Engineer: The target is a TerB family tellurite resistance protein from Bacteroidota.

Target sequence: MNTAYQDLYTGLGYLFYSVAASDGRIPKAETGRLKELIERHWLPYENSRDEFGTDAAYYIDIIFDYAVDQELPAEDAYSNFLEVHAEHKALFDDDLKRLVERTASGIAEAMAGVNKSERAVLNRLHRFLRQ

Starting minibinder: SKALKRLKIRIAFLAFAAVKAGMSFDEFMDWLKEEYPEDYEEVIALGDEFIKQVKDVFNVIKKYGETEESRKAILKFIR

Structure prediction before any mutation:
Amino acid sequence: MNTAYQDLYTGLGYLFYSVAASDGRIPKAETGRLKELIERHWLPYENSRDEFGTDAAYYIDIIFDYAVDQELPAEDAYSNFLEVHAEHKALFDDDLKRLVERTASGIAEAMAGVNKSERAVLNRLHRFLRQ
Amino acid sequence: SKALKRLKIRIAFLAFAAVKAGMSFDEFMDWLKEEYPEDYEEVIALGDEFIKQVKDVFNVIKKYGETEESRKAILKFIR
């Protein structure tokens, strides 16, 4: 058994935080709403390659909450995601990439529409995942 | 450190897996030693106080499962 999917969900938590925090600190009152959006995309996520049957949404939410609690700079959280991706490139198949981008876009829209900072992060993510 | 936080996150998530498998804390530690020996050795090297922290978070996860209580304990452990 390996921890690859646990690492993946850790990286995704940091990524989604980085989108939400791209324009500054996330109000704690908004974290519940953002986590509900993450859960909508990731609770249905089935991964037959994950031997533990790990609840992706629960782990993503933990890391999201951690990043909020620590008030991580958005760029540091994005860098944490990049490290996870570099270690686990093979897990990012087309279906996962699409789900990741849909979730990131949804978060940006939930933050009262997509602003310039959030658009820049989304564009960076899109180019990165296409490489 | 960044490496320490990555270890803590990995240990917490492995604890969830061990609890789902019905393991006791001693079985969890034996499982880490056999299946994740590098992580196990880092836990041991950090010493008895860290092992107590791992045991405490494991026991919360075992008692509460995937709940707000467990999330709070994990955030405190990772912090």

Analyst: All structures and effects here come from computation, not from experiment.

Engineer: The first variant combines K2F, T67F and R71S. Binder K2 and R71 form salt bridges with target E83 and D65, and binder T67 has a backbone hydrogen bond to target Y58. What happens?

Analyst: Predicted affinity falls sharply. No reliable bound arrangement emerges, so the new contacts are unknown. Losing the charge pairs may contribute.

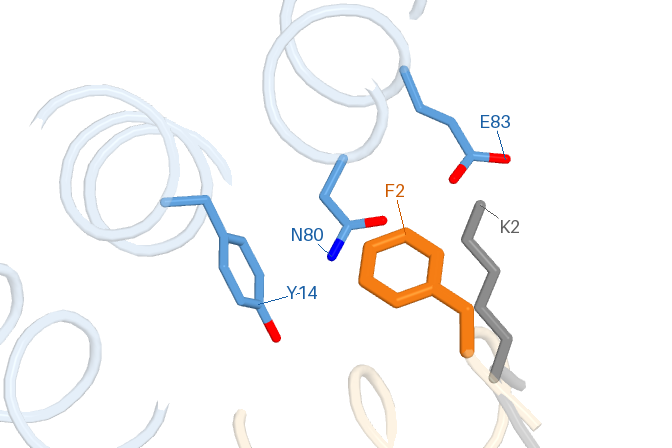
Binder K2F, with the old side chain gray, the new one orange, and target Y14, N80 and E83 blue. Only one of the repeated predictions is pictured each time, with dashes for its possible hydrogen bonds; some don't hold up in repeat predictions, and the text doesn't count them.

Engineer: Back on the starting design, what about W31R, T67P and I74F? Besides that bond to target Y58, these positions touch target F52 through W31 and target I62 through I74.

Analyst: Together they are predicted to diminish binding. Binder R31 pairs with target E51 and F74 still meets target I62, but P67 has no lasting contact. Losing the contacts with the target's aromatic residues may outweigh the new salt bridge.

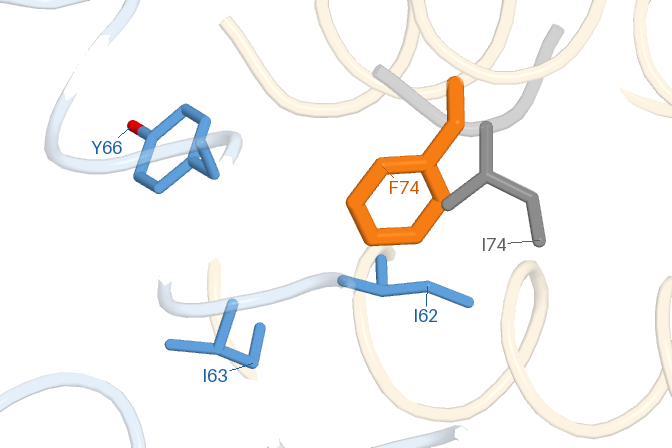
Binder I74F with target I62, I63 and Y66.

Engineer: And A17E, in helix 1, where alanine rests against target F52?

Analyst: Predicted affinity rises, making this the current lead. Glutamate keeps that contact and hydrogen-bonds to target Y59, probably helping by reaching a polar partner that alanine cannot.

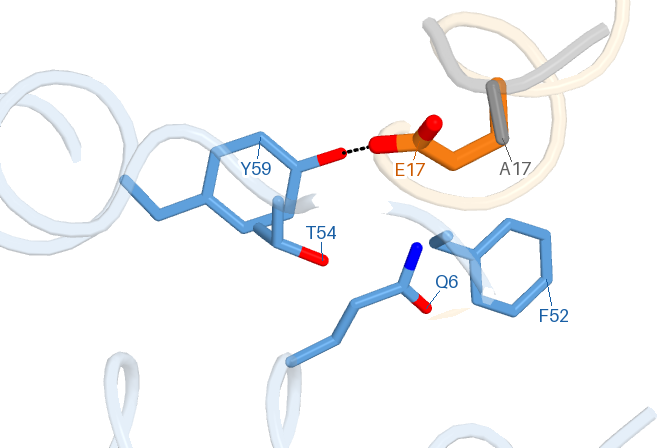
Binder A17E with target Q6, F52, T54 and Y59.

Engineer: What about adding K5T, T67S and R71K? Binder K5 now only grazes target Y66, T67 and R71 bond to target Y58, and R71 also meets target I62 and D65.

Analyst: The combination is predicted to boost binding and becomes the current lead. Binder T5 sits against target Y66, while S67 and K71 preserve the earlier contacts. Closer packing on the tyrosine could explain the gain, though no mutation is isolated.

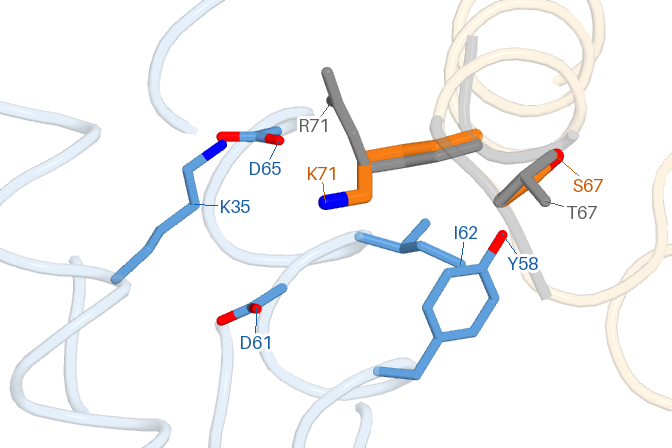
Binder R71K and T67S with target K35, Y58, D61, I62 and D65.

Engineer: How does F16I fare? That helix 1 phenylalanine lies against target Y58 and Y59.

Analyst: Predicted affinity rises, and the mutation joins the current lead. Isoleucine touches the same tyrosines, so the contacts don't explain the gain. A smaller hydrophobic group may simply fit better.

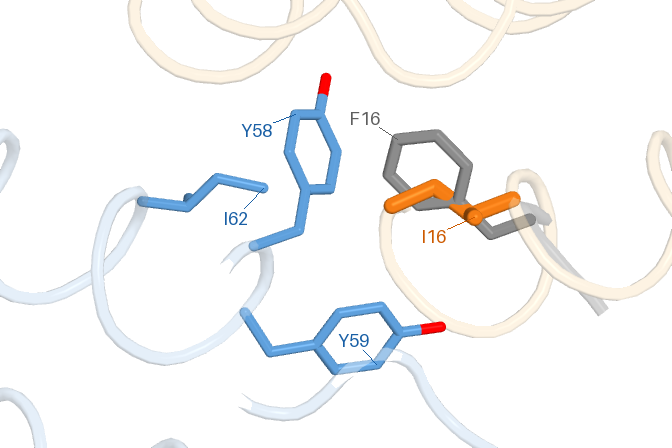
Binder F16I with target Y58, Y59 and I62.

Engineer: Next come R6K, I9A and G65V. Binder R6 pairs with target E87, I9 contacts target I63, and G65 brushes target Y58.

Analyst: This variant is predicted to diminish binding greatly. None of the replacements holds a stable contact. Shortening the helix 1 side chains plausibly costs charge pairing and hydrophobic packing, though valine might also strain the loop.

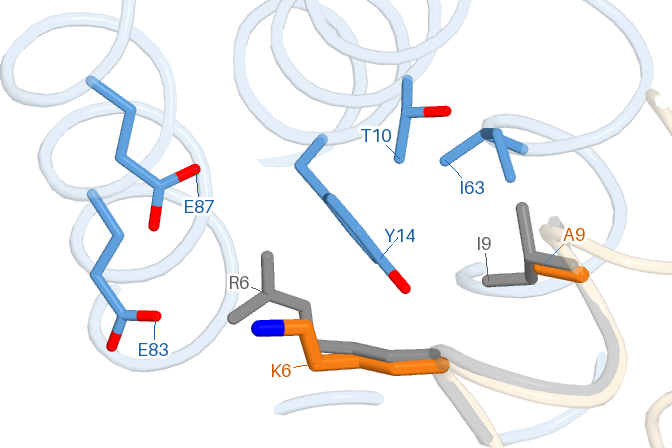
Binder R6K and I9A with target T10, Y14, I63, E83 and E87.

Engineer: What does L14D do? This helix 1 leucine only skims target T3, Q6 and F52.

Analyst: Predicted affinity falls. Aspartate retains just a faint contact with target Q6, and binder R10 loses its hydrogen bond to target T3. A charge may be costly in this partly sheltered spot.

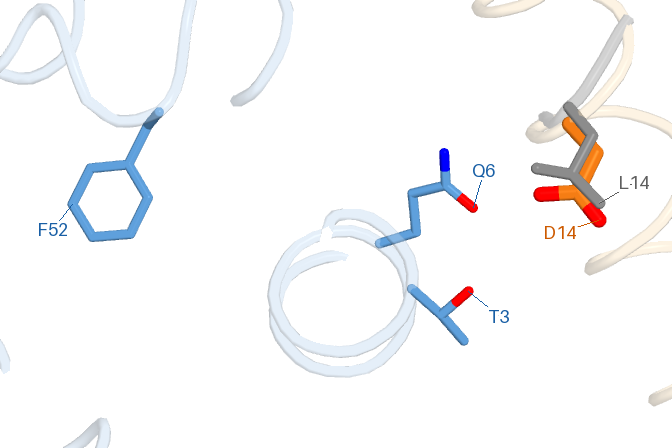
Binder L14D with target T3, Q6 and F52.

Engineer: Consider K2Q, T5F and F13M. Binder K2 bonds to target N80 and E83, T5 touches target Y66, and F13 nestles among target Q6, Y59, I62 and I63.

Analyst: There is a large fall in predicted affinity. Binder F5 still meets target Y66, but Q2 loses the salt bridge, M13 loses target Q6 and I63, and binder I9 also leaves I63. A loosened hydrophobic center is one likely contributor.

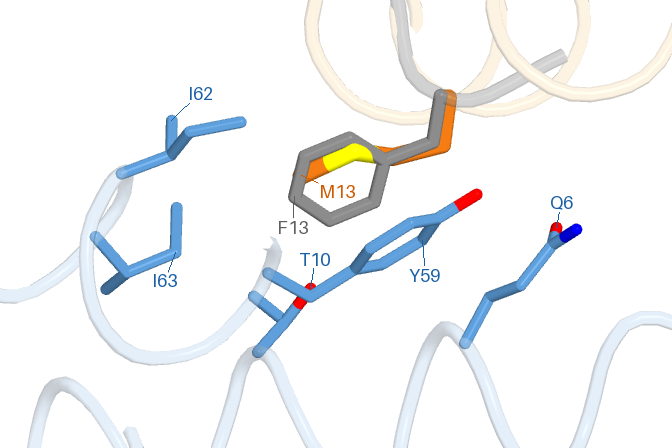
Binder F13M with target Q6, T10, Y59, I62 and I63.

Engineer: And R10I, S70V and R79V? Binder R10 bonds to target T3 and D7, S70 grazes target Y58, and R79 pairs with target D69.

Analyst: They are predicted to diminish binding. Binder I10 and V70 make only glancing contacts, and V79 settles against target Y66. That packing probably fails to repay the lost salt bridges, though the effects cannot be separated.

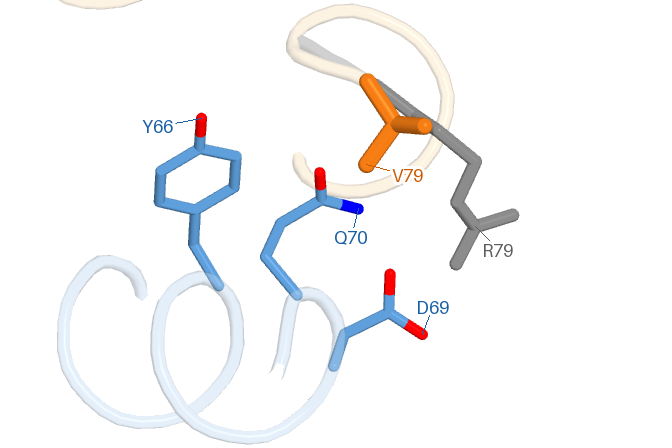
Binder R79V with target Y66, D69 and Q70.

Engineer: What about E66P? This loop glutamate touches target Y58 and the similarly charged D55.

Analyst: Predicted affinity falls. Proline removes the repulsion and keeps target Y58, but binder E17 and W31 both lose their packing with target F52. A stiffer loop may shift how the binder sits.

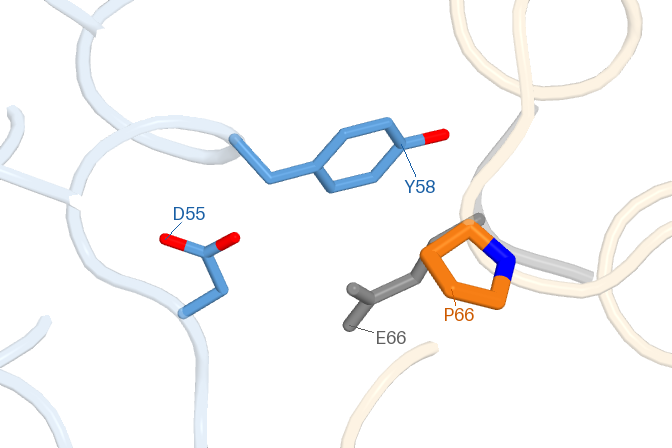
Binder E66P with target D55 and Y58.

Engineer: In helix 5, binder K71 lies near target K35, contacts target Y58 and I62, and pairs with target D65. What does K71F do?

Analyst: It is predicted to diminish binding. The ring lies against target Y58, D61, I62 and D65, but the salt bridge and the backbone hydrogen bond to Y58 disappear. This acidic patch seems to prefer a positive partner.

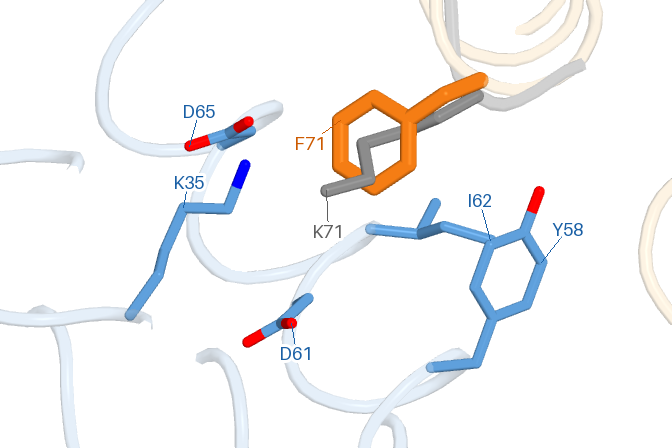
Binder K71F with target K35, Y58, D61, I62 and D65.

Engineer: And L75F, a turn further on, where leucine covers target I62, D65 and Y66?

Analyst: Predicted affinity falls here too. Phenylalanine keeps target D65 and Y66 but trades I62 for D69. Its bulk may be awkward to accommodate.

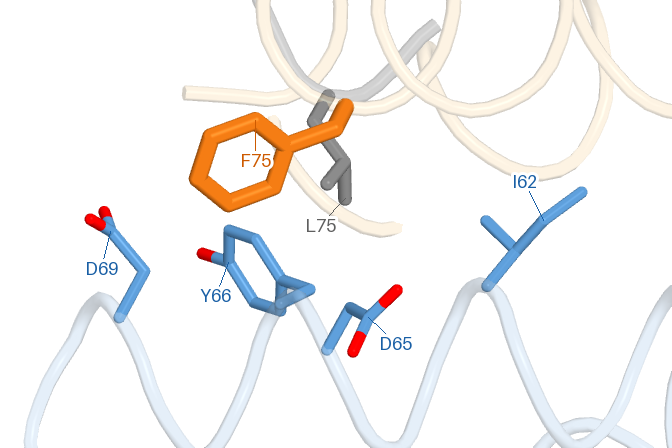
Binder L75F with target I62, D65, Y66 and D69.

Engineer: How about E35N, in helix 2, where glutamate just brushes target M1?

Analyst: Predicted affinity is about level, so the current lead stays. Asparagine finds no regular partner, suggesting a peripheral position.

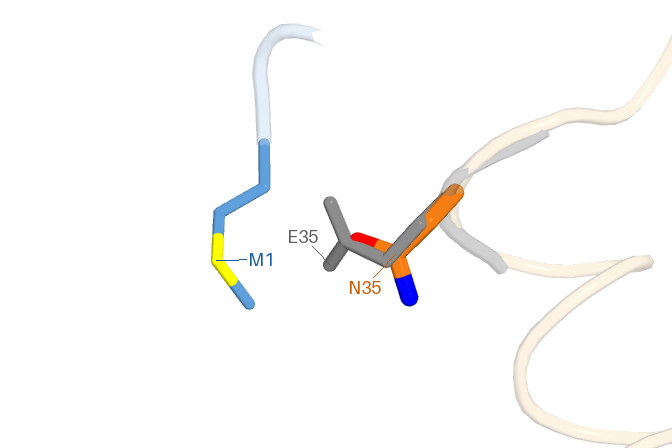
Binder E35N with target M1.

Engineer: What about R79K, at the binder's tail, where arginine pairs with target D69?

Analyst: Predicted binding hardly changes, and the mutation is not kept. Lysine rests against the same aspartate and preserves the salt bridge, so either positive residue appears to serve.

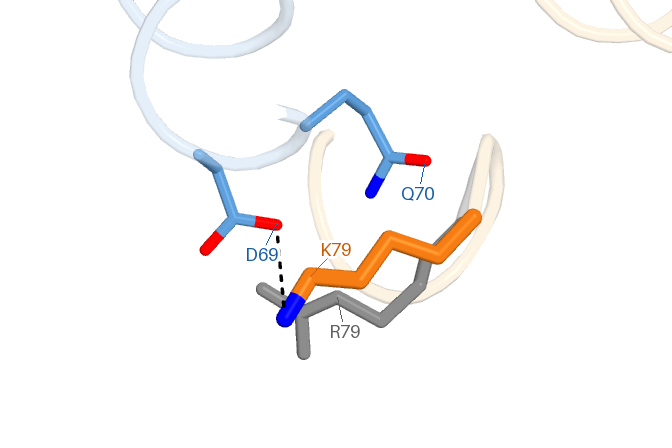
Binder R79K with target D69 and Q70.

Engineer: And R10K? That helix 1 arginine hydrogen-bonds to target T3 and pairs with target D7.

Analyst: Predicted affinity holds roughly steady, leaving the current lead in place. Lysine only grazes target T3, so those bonds seem dispensable, at least while the position stays positive.

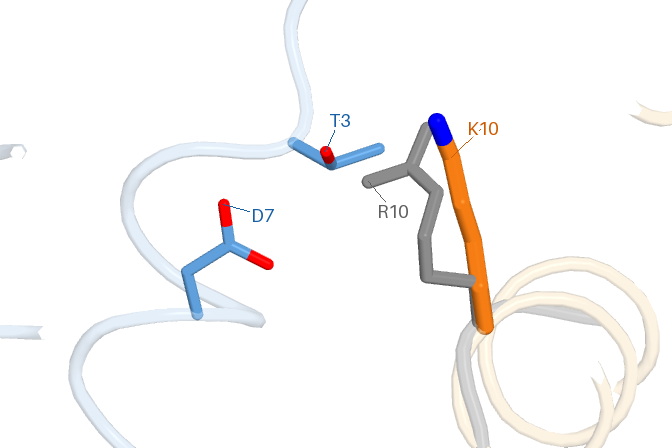
Binder R10K with target T3 and D7.

Engineer: What of Y36H, E66Q and L75V? Binder Y36 contacts target M1 and T3, E66 touches target D55 and Y58, and L75 covers target I62, D65 and Y66.

Analyst: Predicted binding is much the same, and none is carried forward. Binder H36 merely skims target T3, Q66 hydrogen-bonds to target D55, and V75 trades target I62 for D69. Binder E68 also gains a salt bridge with target K35, so gains and losses may cancel.

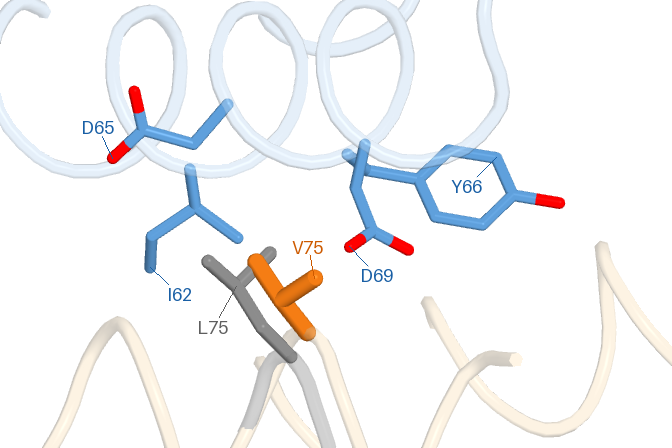
Binder L75V with target I62, D65, Y66 and D69.

Engineer: Which variant ranks best overall?

Analyst: The one carrying K5T, F16I, A17E, T67S and R71K, with predicted affinity far above the start.

Its sequence: SKALTRLKIRIAFLAIEAVKAGMSFDEFMDWLKEEYPEDYEEVIALGDEFIKQVKDVFNVIKKYGESEESKKAILKFIR

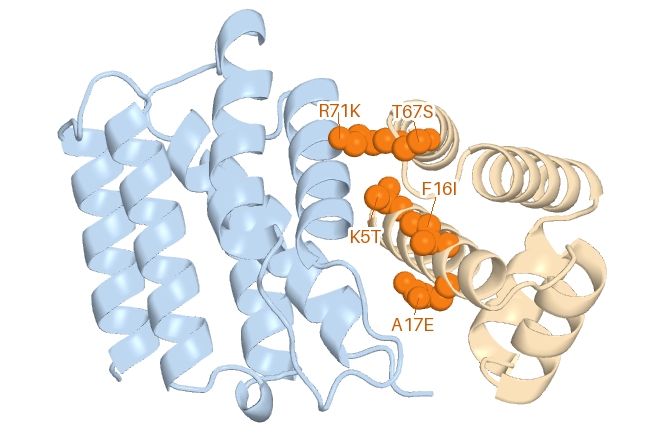
The whole complex, with the target pale blue, the binder pale orange, and side chains that differ from the start as orange spheres.

Engineer: So what does this target want from a binder?

Analyst: The predictions favor hydrophobic cover for target Y58, Y59, I62, I63 and Y66, supplied by binder I9, F13, I16, I74, L75 and I78, with binder W31 on target F52. The clearest gains come from isoleucine at binder position 16 and a glutamate at 17 that reaches target Y59. Around that center, they favor positive side chains at binder positions 2, 6, 71 and 79, facing target E83, E87, D65 and D69, although only at 71 is the charge removed on its own.

In the binder, they disfavor phenylalanine at 71 or 75, aspartate at 14 and proline at 66. Trimming I9 or F13 also looks risky, though that evidence comes only from combined mutations.